The nanobody covered one face of the transcription factor NusG from Thermoanaerobacterium, a surface of strands and loops with a helix at its edge. Every structure and binding effect described here was predicted by computation, and none was measured.

Target sequence: MEKWYAVQTFTNQEEKVREKLIKLGIINVAIPTTTEIITKNGKEKIKTIKKYPNYVFFKAEMTAQNWHKIKNIQEVMWFTNVDAIPAPLTNEEVLRLQLEENLKRT

Starting nanobody: EVQLVESGGGLVQAGGSLRLFCAASGFSVDVRLMAWLRQAPGKRREWVALIDILGRTYYADSVKDRFTISRDNAKNTVSLQMNSLKPEDTAIYFCARGAGPNADLWGQGTQVTVSS

Modelled complex:
């Protein structure tokens, strides 16, 4: 059964991590964005920004083998002594982060 | 006008407790990884504690079980509760946005001095 997980990435490497997750067979990957309206030269422009910088979210059936591959992605940041499979996001976290809604947009 | 301002530092006896506060402006603490670091005289800055956007917390081994990082989204603050303080905890404590190579904003620091 697939569940949502989060990984931390180095700054501005979220899209590269998405690409590498897809190459591992993880197709449901979210990098939540929001919009900001800016004015330049009297014109309004819409700018897309990352809602959670340094984070990539994905749905997977997580195994120790899959986690090992994911944590070894060069752009994925992890902390010392965190070797265990990470806990999946709770349903409340998934709703708060709007992850299912973000997938429909991408 | 993005900034972090630390407060709550001071002099405390060994075995005592102190609570540090970090006020953020120009961004929301609940969408960023936030950290506390410290630097003792003549030593490298070392990370102490961090809290991620999911509210998960991580601690350096030297402070584990004595310090607690927490976040108040309504006040847009991050705090560090420090218990069972030791003279070795004497340092300037810094609040940061991000951790390690991702840290991109720092406060000015607040001095904590633990006397024996």
């Amino acid at each position: 059964m697939e569940k949502w997980y989060a990984v931390q990435t180095f700054t501005n490497q979220e899209e590269k991590v998405r690409e590498k997750l897809i190459k591992l067979g993880i197709i449901n990957v979210a990098i939540p964005t929001t919009t900001e309206i800016i004015t330049k030269n009297g014109k309004e422009k819409i700018k897309t920004i990352k809602k959670y910088p340094n984070y990539v979210f994905f749905k997977a059936e997580m195994t120790a083998q899959n986690w090992h591959k994911i944590k070894n992605i060069q752009e994925v940041m992890w902390f010392t002594n965190v070797d265990a499979i990470p806990a999946p996001l709770t349903n409340e976290e998934v709703l708060r982060l709007q992850l299912e809604e973000n997938l429909k947009r991408t | 006008e993005v900034q972090l301002v630390e407060s709550g530092g001071g002099l405390v006896q060994a075995g005592g407790s102190l609570r540090l506060f970090c006020a953020a402006s120009g961004f929301s603490v609940d969408v960023r990884l936030m950290a506390w670091l410290r630097q003792a005289p003549g030593k490298r800055r070392e990370w102490v504690a961090l809290i991620d956007i999911l509210g998960r917390t991580y601690y350096a081994d030297s402070v584990k079980d004595r310090f607690t990082i927490s976040r108040d989204n309504a006040k847009n603050t991050v705090s560090l509760q420090m218990n069972s303080l030791k003279p070795e905890d004497t340092a300037i404590y810094f609040c940061a946005r991000g951790a390690g190579p991702n840290a991109d904003l720092w406060g000015q620091g607040t001095q904590v001095t633990v006397s024996s």

Residues were numbered sequentially along each chain rather than by an antibody scheme. The nanobody's CDR1 lay against the target's Y52 and P53, its CDR2 reached from Y55 to the helix at E93, and its CDR3 met T9, F10, T11 and M77. Each round made swaps in the nanobody and compared the result with the parent, the best design up to that point.

Round 1 evaluated L50->V, D52->Y and I53->G in CDR2, and this binder was predicted to bind far more weakly than the parent. L50 had rested on the target's F79 and I53 on its Y52 and Y55, while D52 only grazed Q8 and Y55. The variant had no reliable pose, perhaps because it shed hydrophobic surface on either side of a bulky new ring.

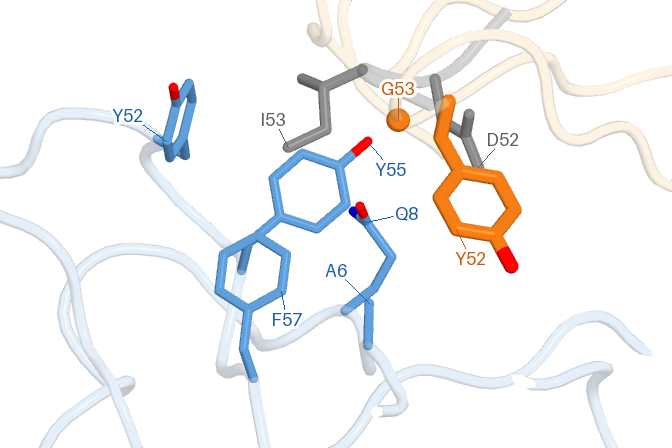
I53->G and D52->Y near the target's Q8, Y52 and Y55, with old side chains gray, new ones orange and target residues blue. Dashes in these pictures mark polar contacts in a single prediction; a bond that most other predictions lack is treated as absent in the text.

In round 2, D52->F and L54->E in CDR2, with P101->M in CDR3, greatly hindered predicted binding. L54 had lain against the target's L89 and E93, and P101 against F10. No dependable complex emerged. A glutamate beside the target's acidic E93 may have been repelled, but the swaps could not be separated.

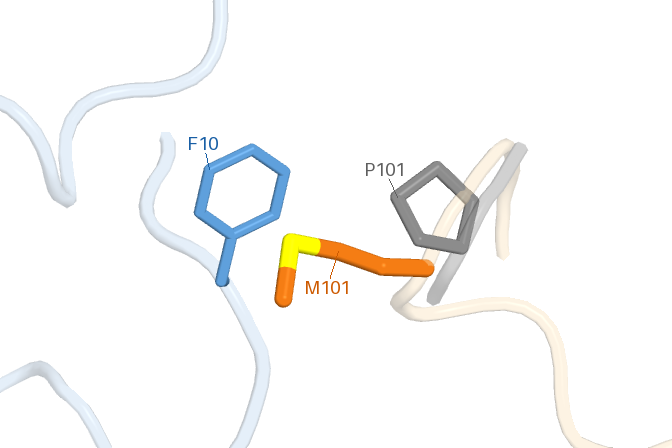
P101->M beside the target's F10, with the variant laid onto the parent's pose.

Round 3 tested V31->T in CDR1, which helped predicted binding. Threonine has the shape of valine with a hydroxyl in place of a methyl, and it kept the packing on the target's Y52. Elsewhere the binder's Y58 left the target's F79. These contacts did not explain the gain, but T31 was carried forward.

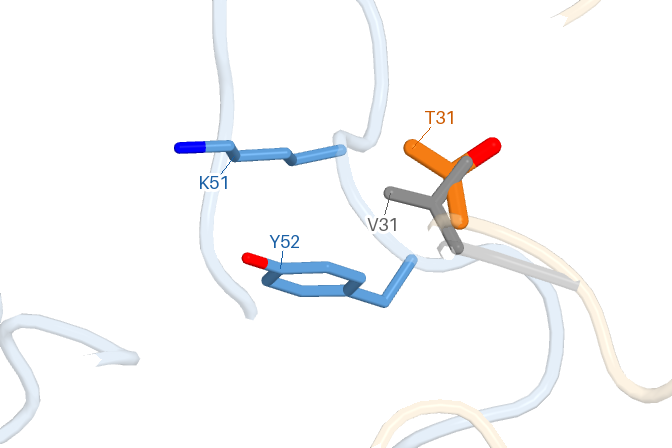
V31->T beside the target's K51 and Y52.

Round 4 evaluated R32->Y in CDR1 with A99->L and N102->D in CDR3, and the modelled binding was far weaker. R32 had leaned on the target's P53, and A99 had brushed M77. N102 had packed against F10 and M77 and hydrogen-bonded to T11 and the backbone of T9 and T11. The variant could not be placed with confidence, leaving the cause open.

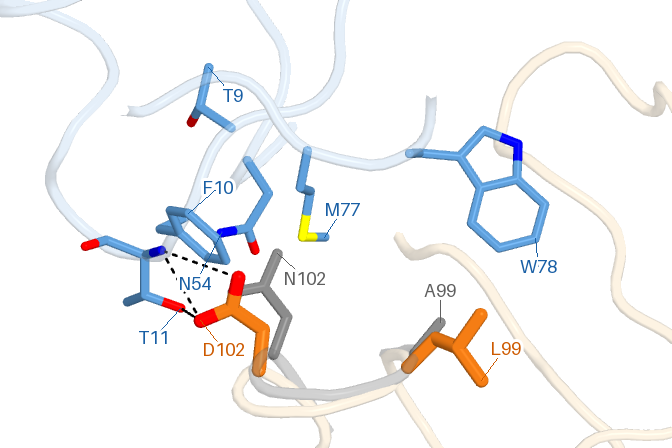
N102->D and A99->L near the target's T9, F10, T11 and M77.

In round 5, R32->N and P101->D strongly hindered computed binding. The shorter asparagine hardly reached the target's P53, and aspartate gave up proline's packing on F10 and M77. A charged group is a poor partner for such nonpolar side chains, and a new contact between the binder's L33 and the target's Q8 evidently did not compensate.

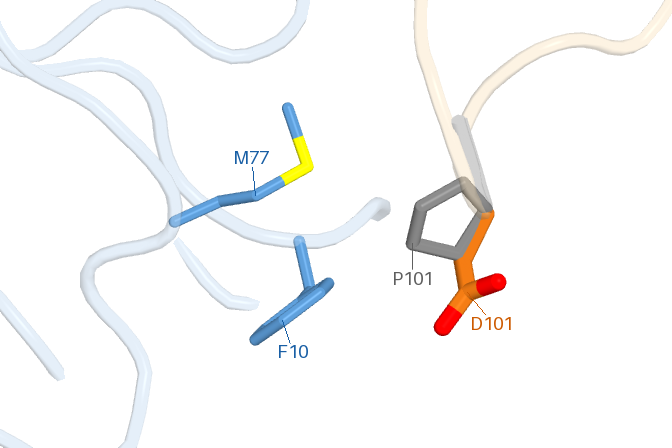
P101->D near the target's F10 and M77.

Round 6 examined D52->E and A99->I, which helped predicted binding. Aspartate had only skirted the target's Y55 and T80, whereas glutamate, one carbon longer, hydrogen-bonded to both. Isoleucine settled against the target's M77, which the binder's P101 now left, and the backbone of the binder's I53 bonded to the target's Y55. Both swaps seemed to close gaps, and they entered the parent together.

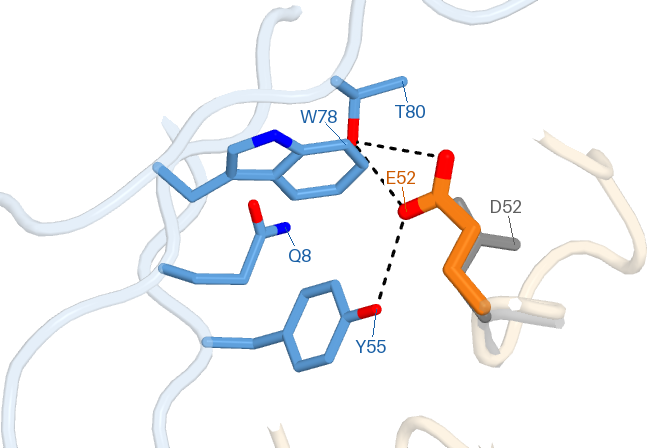
D52->E among the target's Q8, Y55, W78 and T80.

Round 7 evaluated E52->D, L54->F and N102->D, and this binder was expected to bind more weakly than the parent. Phenylalanine added the target's A6 and F57 to leucine's contacts with L89, E93 and L97. However, D52 lost the hydrogen bonds to the target's Y55 and T80, and D102 lost those to the backbone of T9 and T11. The polar losses probably outweighed any benefit from the ring.

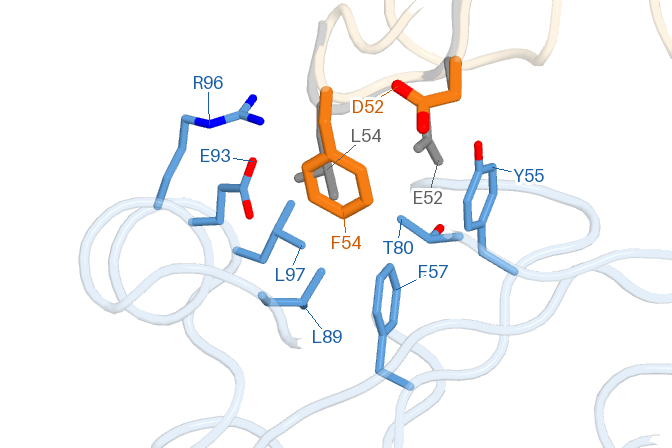
L54->F and E52->D near the target's Y55, F57, T80, L89 and E93.

In round 8, G98->N and P101->R in CDR3 were roughly neutral for predicted binding. Asparagine formed a hydrogen bond to the target's N54 where glycine had made no lasting contact, and arginine took over proline's packing on F10. The swaps may have offset each other or simply mattered little, and the parent was retained.

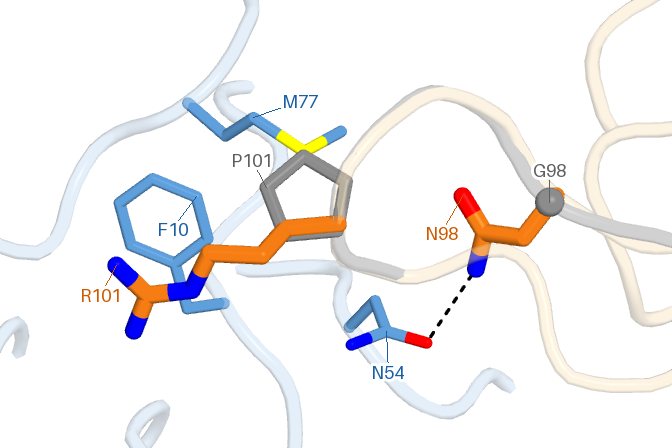
P101->R and G98->N near the target's F10, N54 and M77.

Round 9 tested L33->S, R56->K and N102->K, which badly hurt predicted binding. L33 in CDR1 had packed on the target's W78. R56 in CDR2 had lain on T80, bonded to the backbone of P88 and formed a salt bridge with E93. No credible pose remained. Serine offers little nonpolar surface, and lysine copies neither arginine's broad guanidinium group nor asparagine's amide, so any of the swaps could have contributed.

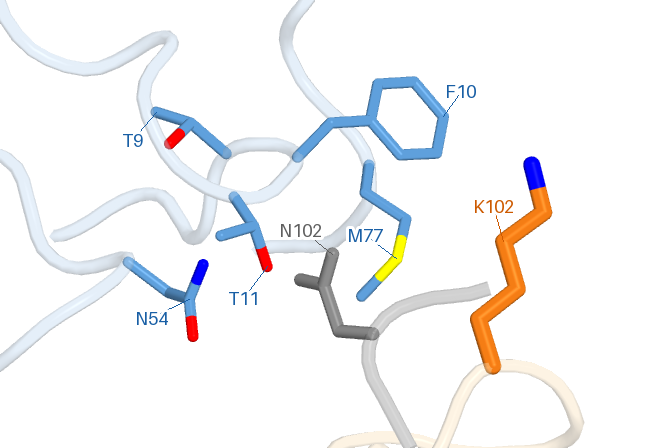
N102->K near the target's T9, F10 and T11, with the variant laid onto the parent's pose.

Round 10 evaluated E52->Q, L54->A and Y58->Q in CDR2, and the computed binding was weaker. Q52 kept the hydrogen bond to the target's Y55 but lost T80. A54 gained a backbone bond to the target's R96 but no longer reached L89 or L97. Q58 gave up tyrosine's contacts with the target's W78 and N81. The loop apparently covered too little of the surface.

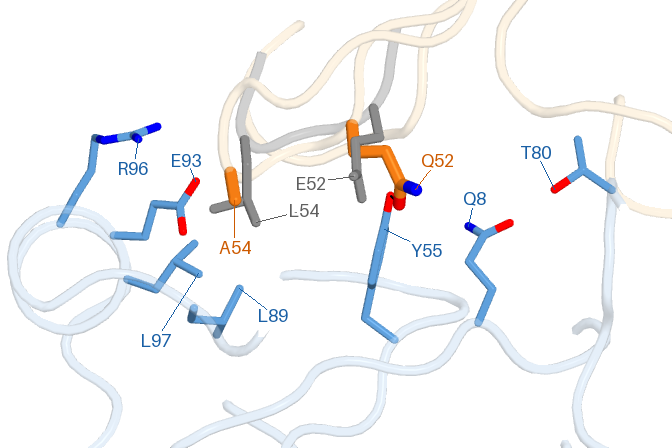
L54->A and E52->Q near the target's Y55, T80, L89, E93 and L97.

In round 11, N102->D alone hindered predicted binding. Aspartate still touched the target's F10 and M77 and bonded to T11, but the bond to the T9 backbone disappeared. An asparagine amide can donate a hydrogen bond, whereas a carboxylate only accepts, which likely explained the loss. The binder's P101 and L33 also slipped off the target's F10 and W78, respectively.

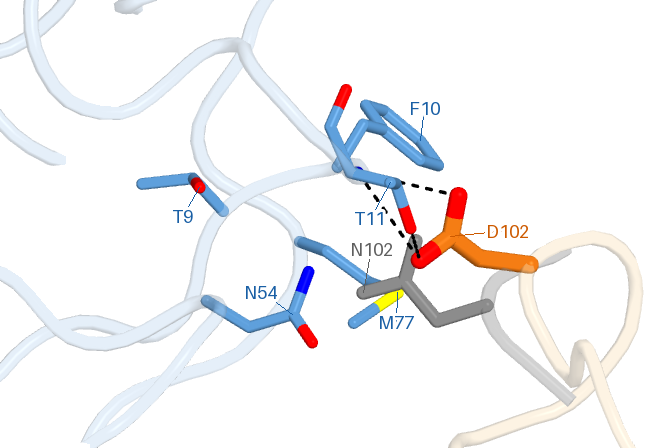
N102->D beside the target's T9, F10, T11 and M77.

Round 12 examined L54->I with N102->D, which hurt modelled binding. Isoleucine kept the target's E93 and L97 and made a backbone bond to R96, but lost L89. D102 found a hydrogen bond to the target's N54 yet again missed the T9 backbone. Since N102->D had been unfavorable by itself, the effect of I54 remained unclear.

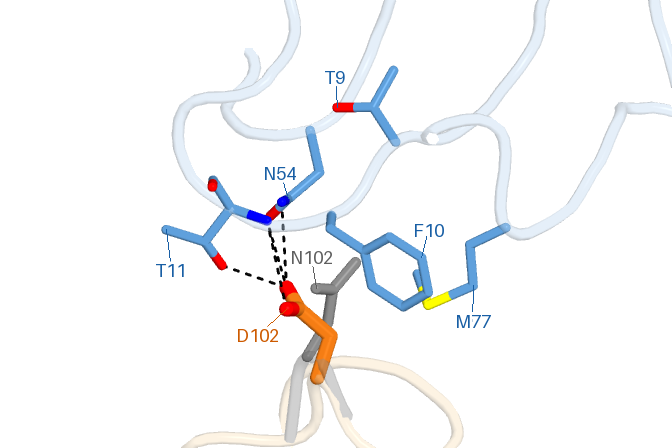
N102->D near the target's T9, T11 and N54.

Round 13 evaluated T31->Y, L33->F and L54->P, and this binder was predicted to bind far more weakly. The old side chains had packed on the target's Y52, W78 and the patch around L97, respectively. The variant had no trustworthy pose. Larger rings may have crowded CDR1, and proline may have strained CDR2.

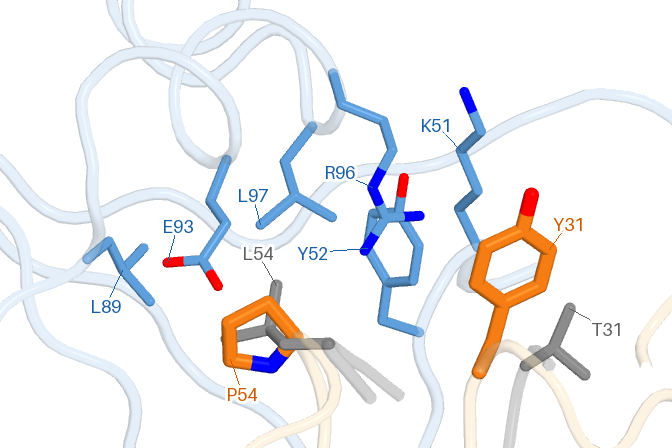
L54->P and T31->Y near the target's Y52, L89, E93 and L97.

In round 14, I53->L hindered expected binding. Leucine preserved both the packing on the target's Y52 and Y55 and the backbone bond to Y55, so the contacts offered no explanation. Isoleucine branches closer to the backbone, and that shape may have fitted the site better.

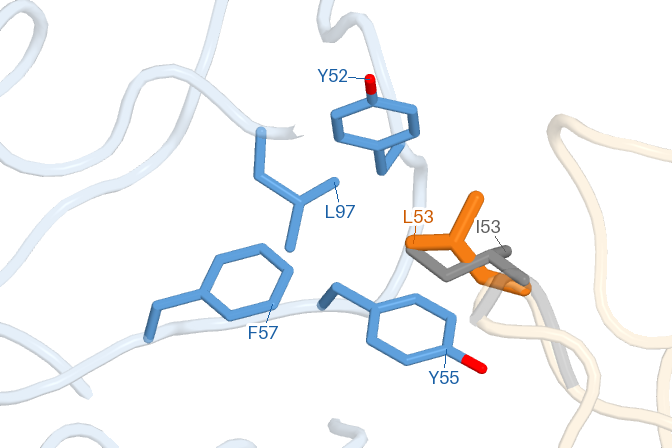
I53->L beside the target's Y52 and Y55.

Round 15 tested E52->I and L54->P, which hurt predicted binding. I52 packed on the target's F79, but its hydrocarbon side chain could not hydrogen-bond to Y55 or T80. P54 gained a backbone bond to the target's R96 and lost L97. The binder's L33 and Y58 both left the target's W78, suggesting that new packing around F79 was a poor exchange.

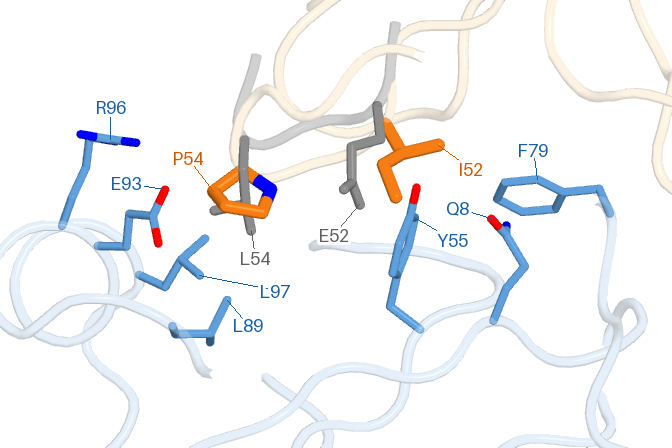
L54->P and E52->I near the target's Y55, F79, L89 and L97.

Round 16 evaluated L54->F and Y59->H in CDR2 with G98->N, and this binder was predicted to bind more strongly than the parent. F54 left the target's L89 but spread across A6, Y55 and T80 while keeping E93 and L97. N98 bonded to the target's N54, and the binder's E52 added a hydrogen bond to Q8 and packing on W78. Position 59 made no stable contact before or after. Unlike in round 7, the ring was accompanied by the binder's E52 and N102, which may have let it contribute. No swap could be credited alone, and all three were kept.

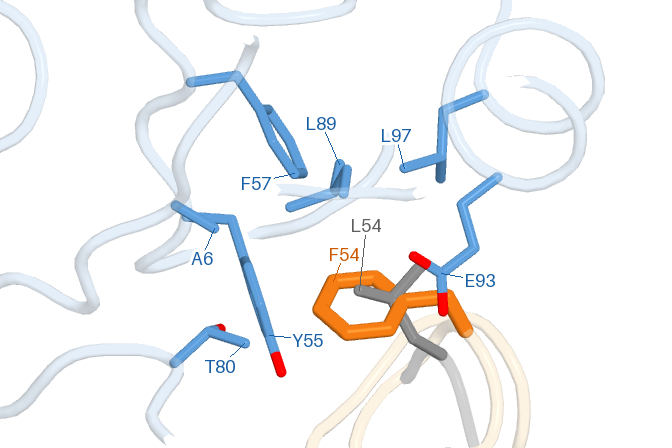
L54->F among the target's A6, Y55, T80, E93 and L97.

In round 17, E52->L and N98->L greatly hindered computed binding. L52 lost all of glutamate's contacts, including the hydrogen bonds to the target's Q8, Y55 and T80. L98 traded the bond to the target's N54 for packing on F79 and a backbone bond to Q8. The whole nanobody shifted, suggesting that the polar side chains had helped hold it in register.

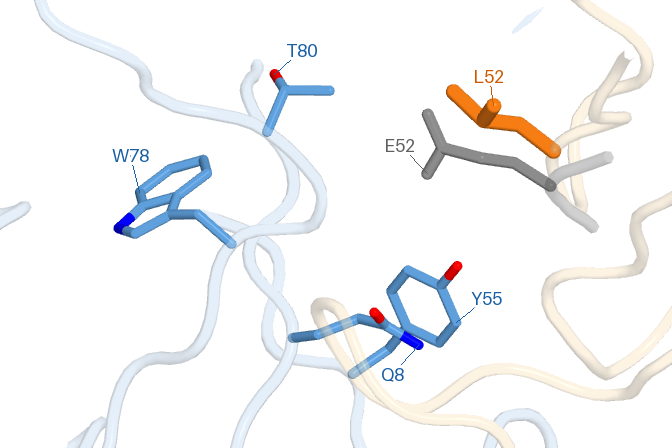
E52->L near the target's Q8, Y55, W78 and T80.

Round 18 examined I53->Y, which severely hurt predicted binding. Tyrosine kept the target's Y52 and Y55 and reached F57 and L97, but the backbone bond to Y55 was lost. The binder's E52 also let go of the target's Q8 and W78. As with leucine, isoleucine's shape seemed to fit better, and here the extra bulk probably displaced the loop.

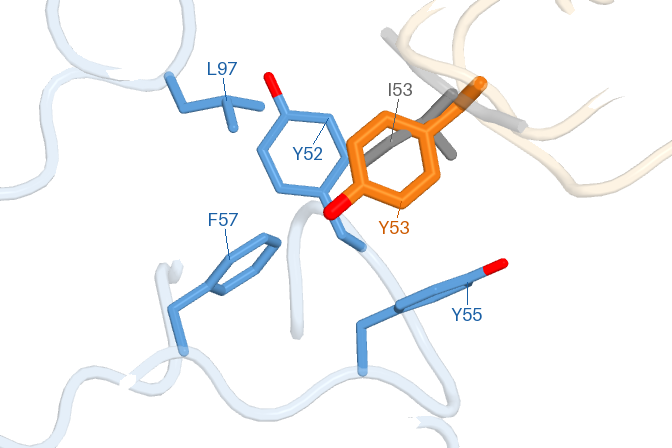
I53->Y among the target's Y52, Y55, F57 and L97.

The best design came from round 16 and carried V31->T, D52->E, L54->F, Y59->H, G98->N and A99->I. It was predicted to bind far better than the starting nanobody, with a confidently modelled interface.

Final nanobody: EVQLVESGGGLVQAGGSLRLFCAASGFSVDTRLMAWLRQAPGKRREWVALIEIFGRTYHADSVKDRFTISRDNAKNTVSLQMNSLKPEDTAIYFCARNIGPNADLWGQGTQVTVSS

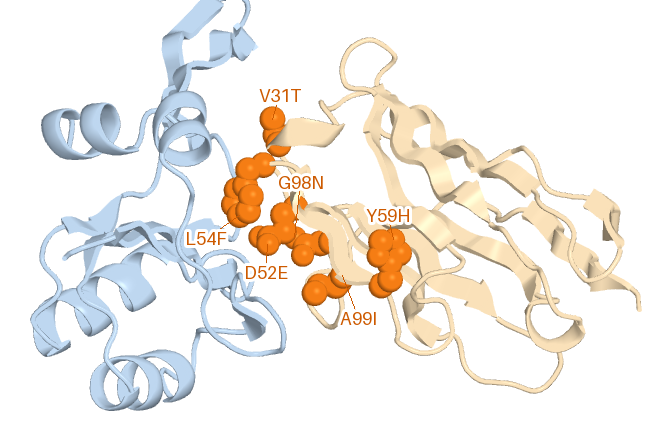
The final complex, with the target pale blue, the binder pale orange and the side chains that differ from the start as orange spheres.

The predictions favored a binder that joined close nonpolar packing to well-placed hydrogen bonds. In CDR2, they favored glutamate at 52 to reach the target's Q8, Y55 and T80, and isoleucine at 53 against its Y52 and Y55. The best design also placed phenylalanine at 54 between the target's A6 and L97, arginine at 56 by its E93, and L33, L50 and Y58 on its W78. In CDR3, asparagine was favored at 102 for the backbone of the target's T9 and T11, supported by I99 on M77, P101 on F10 and N98 bonded to N54. CDR1 did better with threonine than valine at 31.

The clearest swaps to avoid, each predicted to weaken binding by itself, were aspartate at 102 and leucine or tyrosine at 53. Evidence from combined swaps also argued against a short or nonpolar residue at 52, a small residue or proline at 54, and aspartate at 101. Added packing tended not to pay in these models when it cost the hydrogen bonds to the target's Y55, T80 or T9.